# Fitting a minibinder to a Streptomyces cellulose binding domain

The starting design is a 91-residue minibinder that lays its β-sheet against a cellulose binding domain-containing protein from Streptomyces. All structures and binding effects described here are computed, not measured.

Target sequence: MTGLTAGTAYTFAVYARDAAGNRSPRSAPVNITTEDTPGGTCSVVHRATNEWPGGFQGEIVIRNTGTTAVNGWTLAFAFADGQTITNMWGGTPTQTGADVRVAAASYTAGIPAGGSVTVGFIGSKGATNTAPTAFTLNGGTCAAA

Starting binder: DEVVKYYELEGRRKKIITELRSETEDMLSVDAYVFDKNISPSLKRLVRRVARETGIEMARERGFDVSKYRLSLHPFSIYRGYAVNASLRKQ

In silico complex, binder last:
Amino acid sequence: MTGLTAGTAYTFAVYARDAAGNRSPRSAPVNITTEDTPGGTCSVVHRATNEWPGGFQGEIVIRNTGTTAVNGWTLAFAFADGQTITNMWGGTPTQTGADVRVAAASYTAGIPAGGSVTVGFIGSKGATNTAPTAFTLNGGTCAAA
Amino acid sequence: DEVVKYYELEGRRKKIITELRSETEDMLSVDAYVFDKNISPSLKRLVRRVARETGIEMARERGFDVSKYRLSLHPFSIYRGYAVNASLRKQ
Repeated sequence: MTGLTAGTAYTFAVYARDAAGNRSPRSAPVNITTEDTPGGTCSVVHRATNEWPGGFQGEIVIRNTGTTAVNGWTLAFAFADGQTITNMWGGTPTQTGADVRVAAASYTAGIPAGGSVTVGFIGSKGATNTAPTAFTLNGGTCAAA
Repeated sequence: DEVVKYYELEGRRKKIITELRSETEDMLSVDAYVFDKNISPSLKRLVRRVARETGIEMARERGFDVSKYRLSLHPFSIYRGYAVNASLRKQ
């Protein structure tokens, strides 16, 4: 399980990094495609827990499915229906258009191996409220559900 | 901007941290949270109370008429701890 994982090419660098750095100096001279798009070391689910005209309450559960703890994270996803985040707890959102980045709060930054954290929010919406299904955590693609 | 407060619960001191999450024209929200090995029902009630009281106090300090806001409390999981968001949304 060491160093054989798709999408990894790390020396002393990049993978000890938190959310900012998804560096990947591919140090092997062989062009092996080790990028693994699905099912990395995280699983994220978003769902609307309440809805009303113009607004909704959302819940995002981030699971660390890897074997090492996460210490500090950035979650990224996109809304399909023009939704916006107006208040969030468990993380700090930055939204540009449809794209949302959520930085860990100090009290949610640690996710042990096999553990999870929850981010909650109030959002605005129009007539439709399609839930995001594609997430990255620290630049790595997460499995749905 | 975190604020640390200490509370007595069943003879033990509990360190509860509060943090402002949002302050807009229509919304004020704050988190209250504790790290503890044991999250008893009484500790959960204390964190909820601290979240509610801190949210109301912050609103009053900012000159908000609290009666025109709807308060909601949102408990959530954190590792080895417990947290509650208090949100005051203008009606």

The binder's H74, F76 and N85 rest on target W89, while its D31, Y33, F35, F76 and I78 gather around target Y107 in a loop. Binder S29 and S87 hydrogen-bond to target N87, and binder R21 reaches the target's M88, G91 and T92. Each step begins from the best design so far, and substitutions always refer to the binder.

## Across the binder's sheet

Step 1. What does E2T+D31K+Y33R+H74V do?

Prediction: It scores below the start, and no reliable pose emerges. The original residues supply hydrogen bonds to target S106 and Y107 and packing against Y107 and W89. Disturbing so much together may explain the loss, but no single substitution can be blamed.

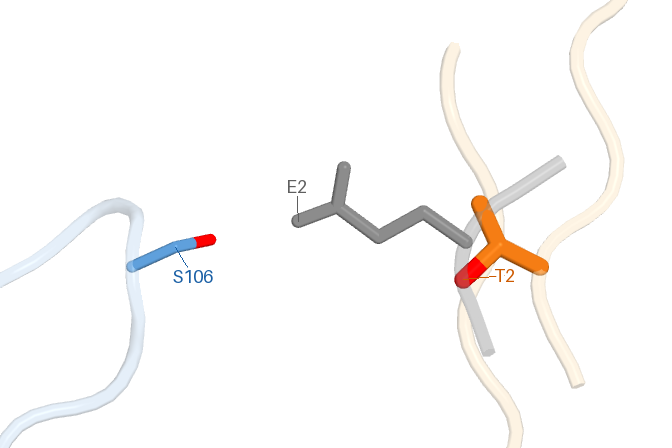
E2T near target S106, overlaid on the earlier pose, with the old side chain gray, the new one orange and target residues blue. Throughout, dashed lines are the polar contacts of just the one model drawn; the text follows the consensus of the predictions, so the two can differ.

Step 2. How does M27Y+F35L+S87R+R89M fare?

Prediction: The set is computed to be unfavorable. Binder M27 and S87 originally meet target N87, F35 lies against target Y107, and binder R89 only grazes the target. The variant's placement is uncertain, so its contacts are unknown.

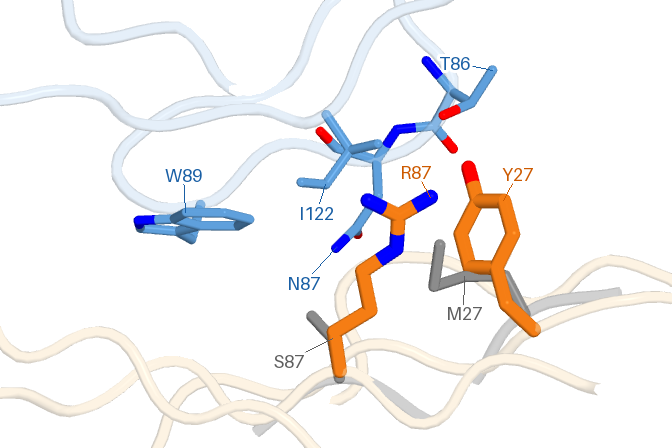
S87R and M27Y overlaid on the earlier pose, with target T86, N87, W89 and I122.

Step 3. What follows from S22Q in strand 2?

Prediction: The score is essentially unchanged. Serine only brushes target T86 and N87, whereas the longer glutamine bonds to the T86 backbone and lies against N87 in a shifted pose. These contacts bring no net benefit, and serine stays.

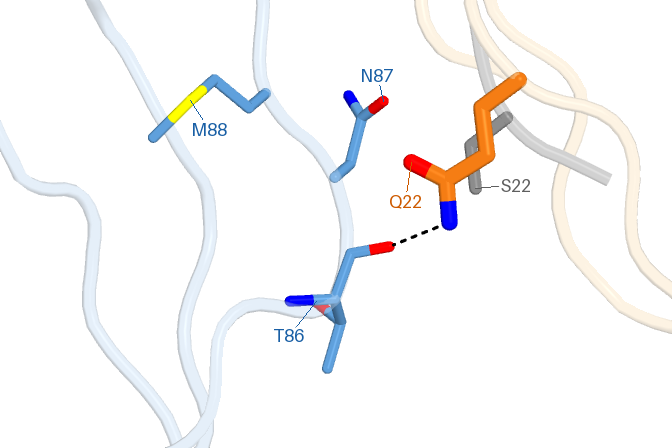
S22Q with target T86, N87 and M88.

Step 4. What about E19W on the same strand?

Prediction: This is a predicted loss, without a dependable pose. Glutamate sits at the fringe of target S106 and Y107, where a bulky indole may not fit.

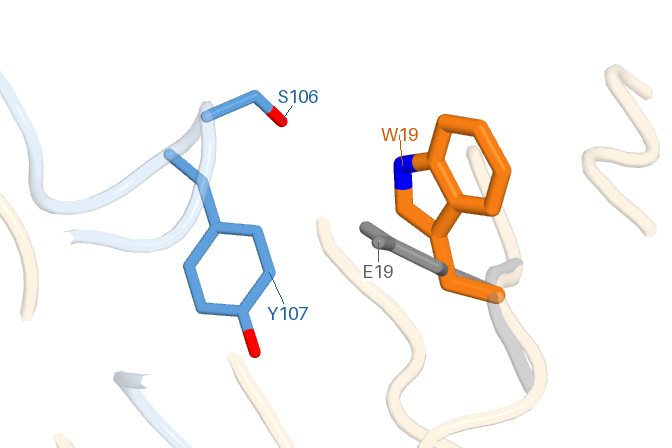
E19W overlaid on the earlier pose, with target S106 and Y107.

Step 5. How does S87E in strand 5 compare?

Prediction: It scores below the start and cannot be placed with confidence. Serine hydrogen-bonds to target N87. A longer, charged replacement may be costly to bury there.

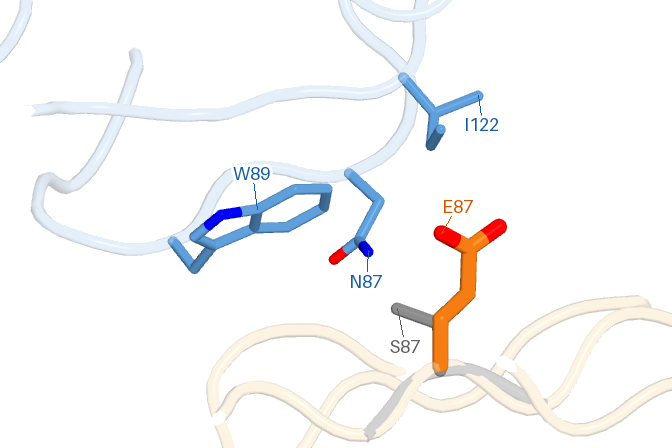
S87E overlaid on the earlier pose, with target N87, W89 and I122.

Step 6. What does R21S+R48K+H74F+S87Y do?

Prediction: It brings a large predicted gain and becomes the best design so far. Binder S21 gives up arginine's bonds to target M88 and G91 and holds T92 through its own backbone. Binder F74 extends histidine's packing on target W89 to I122, and Y87 lies against target N87 instead of bonding to it. Position 48, in the helix, makes no lasting contact.

The pose shifts, bringing binder E19 onto target S106 and Y107 and letting N85 bond to target N87. Better nonpolar coverage and a closer fit plausibly help, though the credit belongs to the whole set.

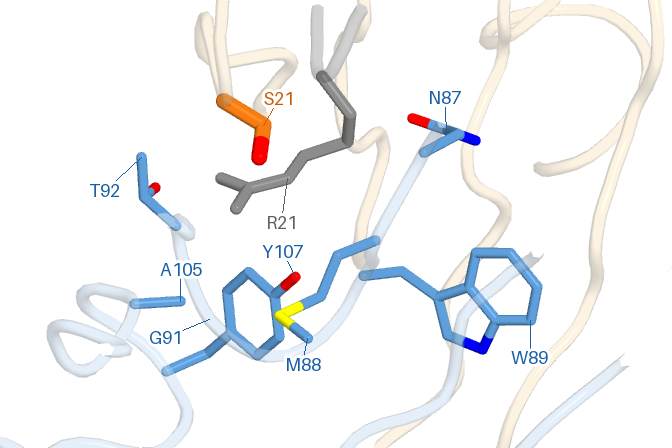
R21S with target N87, M88, W89, G91, T92, A105 and Y107.

## The target's aromatic patch and its rim

Step 7. What is the effect of F76Y in strand 4?

Prediction: It scores far below the step 6 design. The ring still meets target W89 and Y107, and its new hydroxyl bonds to Y107 and the G90 backbone. However, the pose moves, and binder E19 and Y33 lose their bonds to target S106. Accommodating the hydroxyl apparently costs more than it returns.

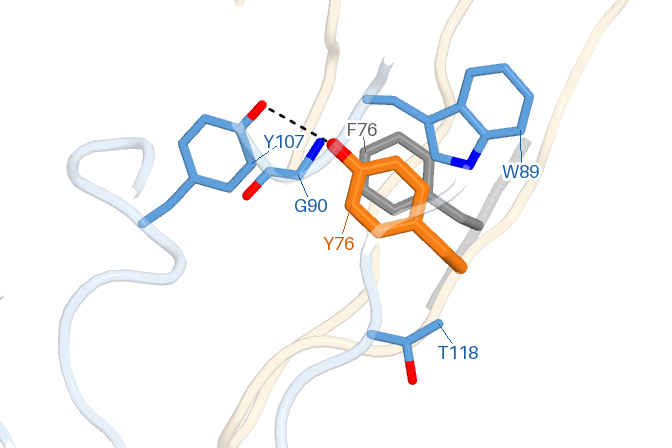
F76Y with target W89, G90, Y107 and T118.

Step 8. What does S22Q do in this background?

Prediction: It is computed to be favorable and is carried forward. Serine has no stable contact here, but glutamine reaches target P93, and binder S21 adds a bond to target T92. The contrast with step 3 suggests that glutamine's value depends on how the strand sits.

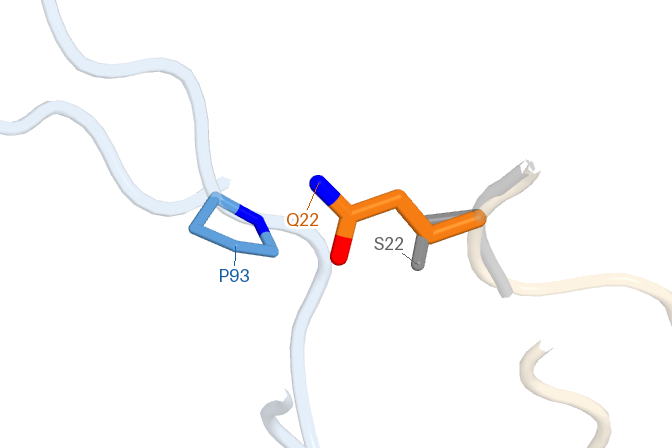
S22Q beside target P93, with the old binder overlaid on the new pose.

Step 9. How does F74Y+Y79S compare?

Prediction: The pair gives a predicted loss. Binder Y74 still covers target W89 and I122, and loop position 79 has no persistent contact either way. Although binder E2 gains a bond to target S106, E19 leaves target Y107 and S21 loses its added bond to T92. The hydroxyl may disturb the fit, but it is not tested alone.

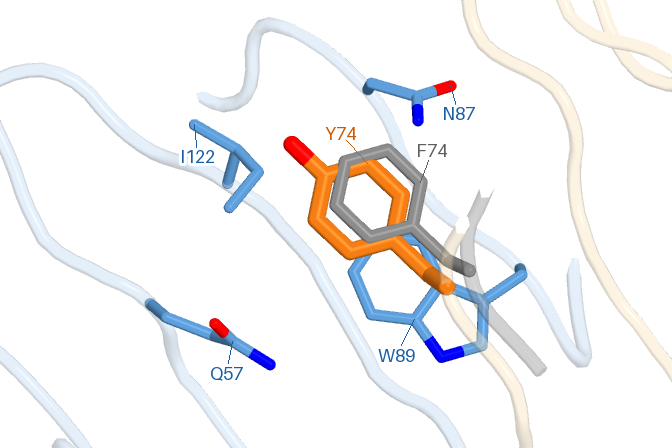
F74Y with target Q57, N87, W89 and I122.

Step 10. What happens with Y33V in strand 3?

Prediction: It is computed to be strongly unfavorable. Valine still touches target Y107 but cannot make tyrosine's hydrogen bond to S106, and binder E19 also slips off Y107. This loop seems to need both the ring's reach and its polar tip.

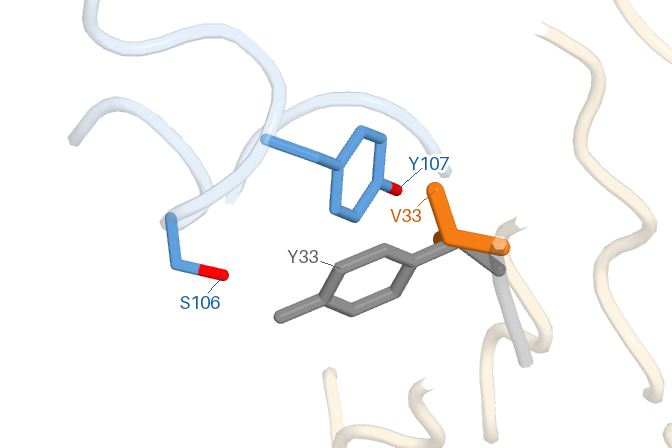
Y33V with target S106 and Y107.

Step 11. What comes of S21I+V30A+D31E+Y87S?

Prediction: The predicted loss is large, and the pose is unresolved. Beforehand, binder S21 bonds to target T92, D31 bonds to target Y107, and Y87 covers target N87, while V30 makes no regular contact. Altering several anchors together leaves the cause open.

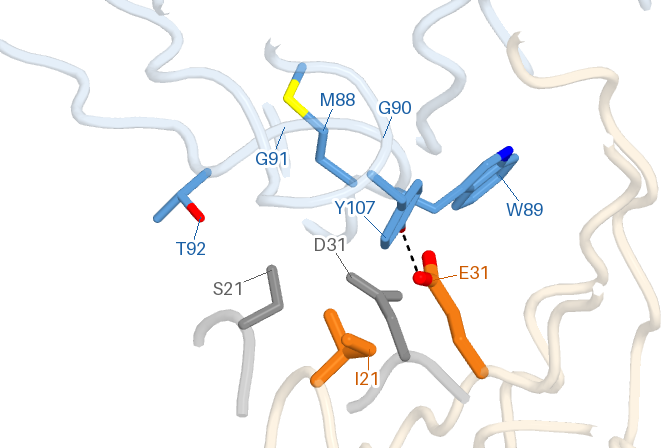
D31E and S21I with target M88 through T92 and Y107.

Step 12. How does N85A+Y87L fare in strand 5?

Prediction: It scores well below the best design so far. Alanine and leucine still touch target W89 and N87, respectively, but alanine cannot replace asparagine's hydrogen bond to N87. The pose shifts, and binder S21 and Q22 release target T92 and P93, suggesting that strand 5 helps position the whole sheet.

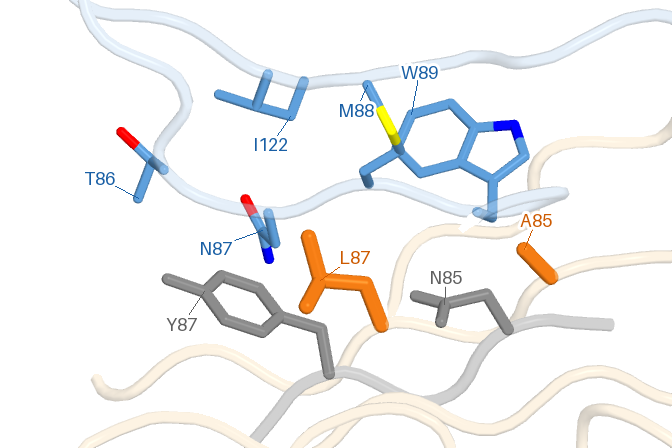
N85A and Y87L with target T86 through W89 and I122.

## The sheet's outskirts and its central contacts

Step 13. What does R80N+A83G do?

Prediction: It scores above the step 8 design, and both substitutions are kept. Neither position, in a loop and in strand 5 respectively, holds a lasting target contact before or after. The pose shifts, but direct contacts do not explain the gain.

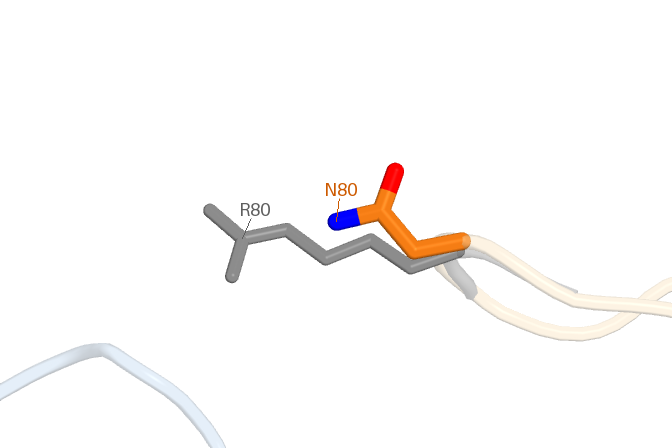
R80N with the old binder overlaid on the new pose and no target residue close enough to draw.

Step 14. What about F74V+Y79Q?

Prediction: The pair is computed to be unfavorable. Binder V74 retains target W89 but falls short of I122, while position 79 stays out of regular contact. Reduced nonpolar coverage is a likely cause, though the loop change may contribute.

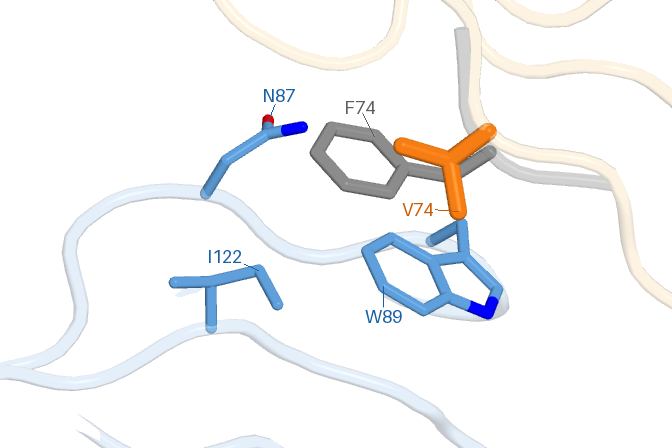
F74V with target N87, W89 and I122.

Step 15. How does K15I in strand 2 compare?

Prediction: It scores below the step 13 design. Neither lysine nor isoleucine engages the target consistently, so the contacts offer no explanation.

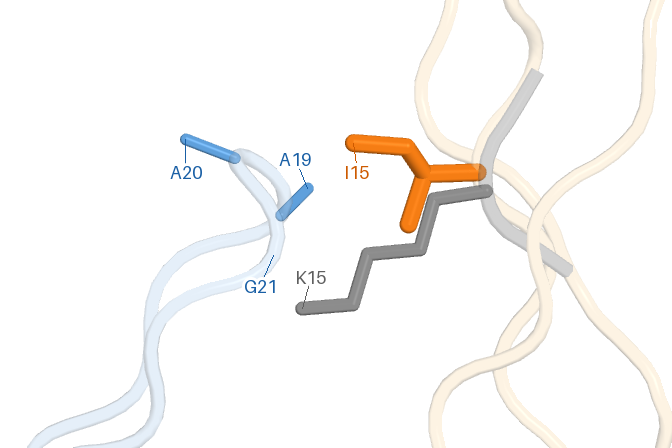
K15I near target A19, A20 and G21, with the old binder overlaid on the new pose.

Step 16. What follows from F76Y+Y87F?

Prediction: A large predicted loss results. Binder Y76 adds a bond to target Y107, while F87 keeps target N87 but loses tyrosine's contact with T86. Binder E19 and S21 lose bonds to target S106 and T92. Step 7 makes F76Y the likelier cause, without clearing Y87F.

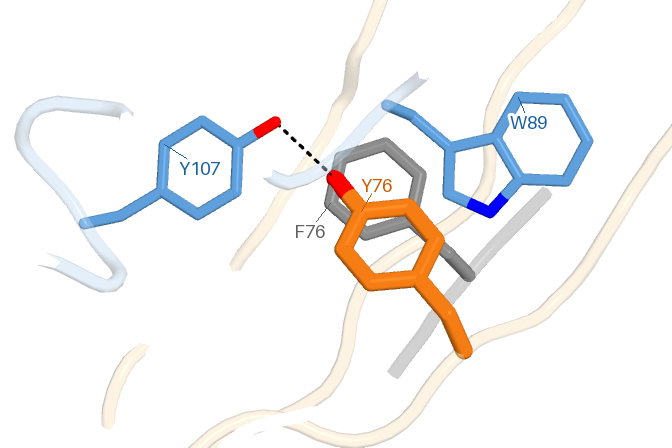
F76Y with target W89 and Y107.

Step 17. What does S21Q+M27L+S29N+Y79H do?

Prediction: It is computed to be highly unfavorable, with no trustworthy pose. Binder S21 and S29 previously bond to target T92 and N87, while M27 and Y79 make little contact. Larger residues may crowd the serine sites, but the effects cannot be separated.

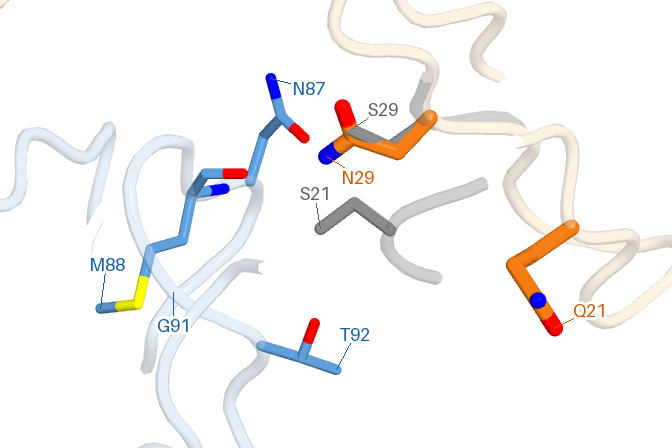
S21Q and S29N overlaid on the earlier pose, with target N87, M88, G91 and T92.

Step 18. What is the effect of Y6M in strand 1?

Prediction: It gives a predicted loss. Neither residue has a stable target contact, so the interface does not account for it.

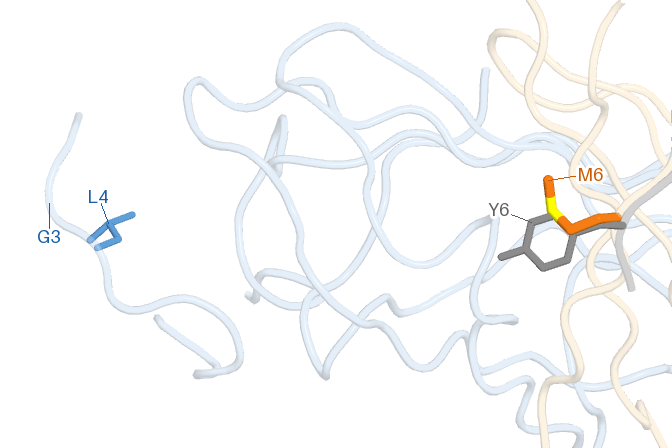
Y6M with target G3 and L4.

## What this target wants from a binder

The best design overall comes from step 13 and carries R21S+S22Q+R48K+H74F+R80N+A83G+S87Y. It scores far above the start, with a confidently predicted interface.

Final binder: DEVVKYYELEGRRKKIITELSQETEDMLSVDAYVFDKNISPSLKRLVKRVARETGIEMARERGFDVSKYRLSLFPFSIYNGYGVNAYLRKQ

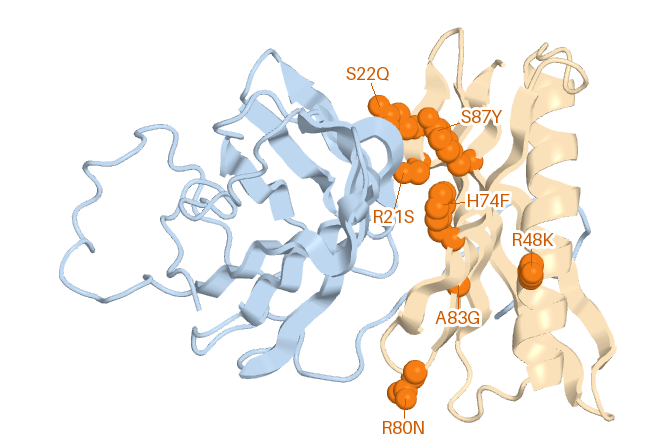
The final complex, with the target pale blue, the binder pale orange and side chains that differ from the start as orange spheres.

The predictions favor nonpolar rings over target W89: binder F74 bridges to I122, and F76 bridges to Y107. Around the target's S106 and Y107, they favor polar partners at binder E19, D31 and Y33, backed by packing from F35 and I78. Target N87 takes hydrogen bonds from binder S29 and N85, with the Y87 ring alongside. At the rim, a small binder S21 holds target T92 through its backbone, and Q22 reaches target P93. Several of these preferences rest on grouped substitutions or on contacts alone.

The clearest things to avoid are a hydroxyl on binder ring 76 and a short nonpolar residue at 33. Tryptophan at 19 and glutamate at 87 are also disfavored in the starting background. An added hydrogen bond is no guarantee of a predicted gain when the rest of the sheet must move to make room for it.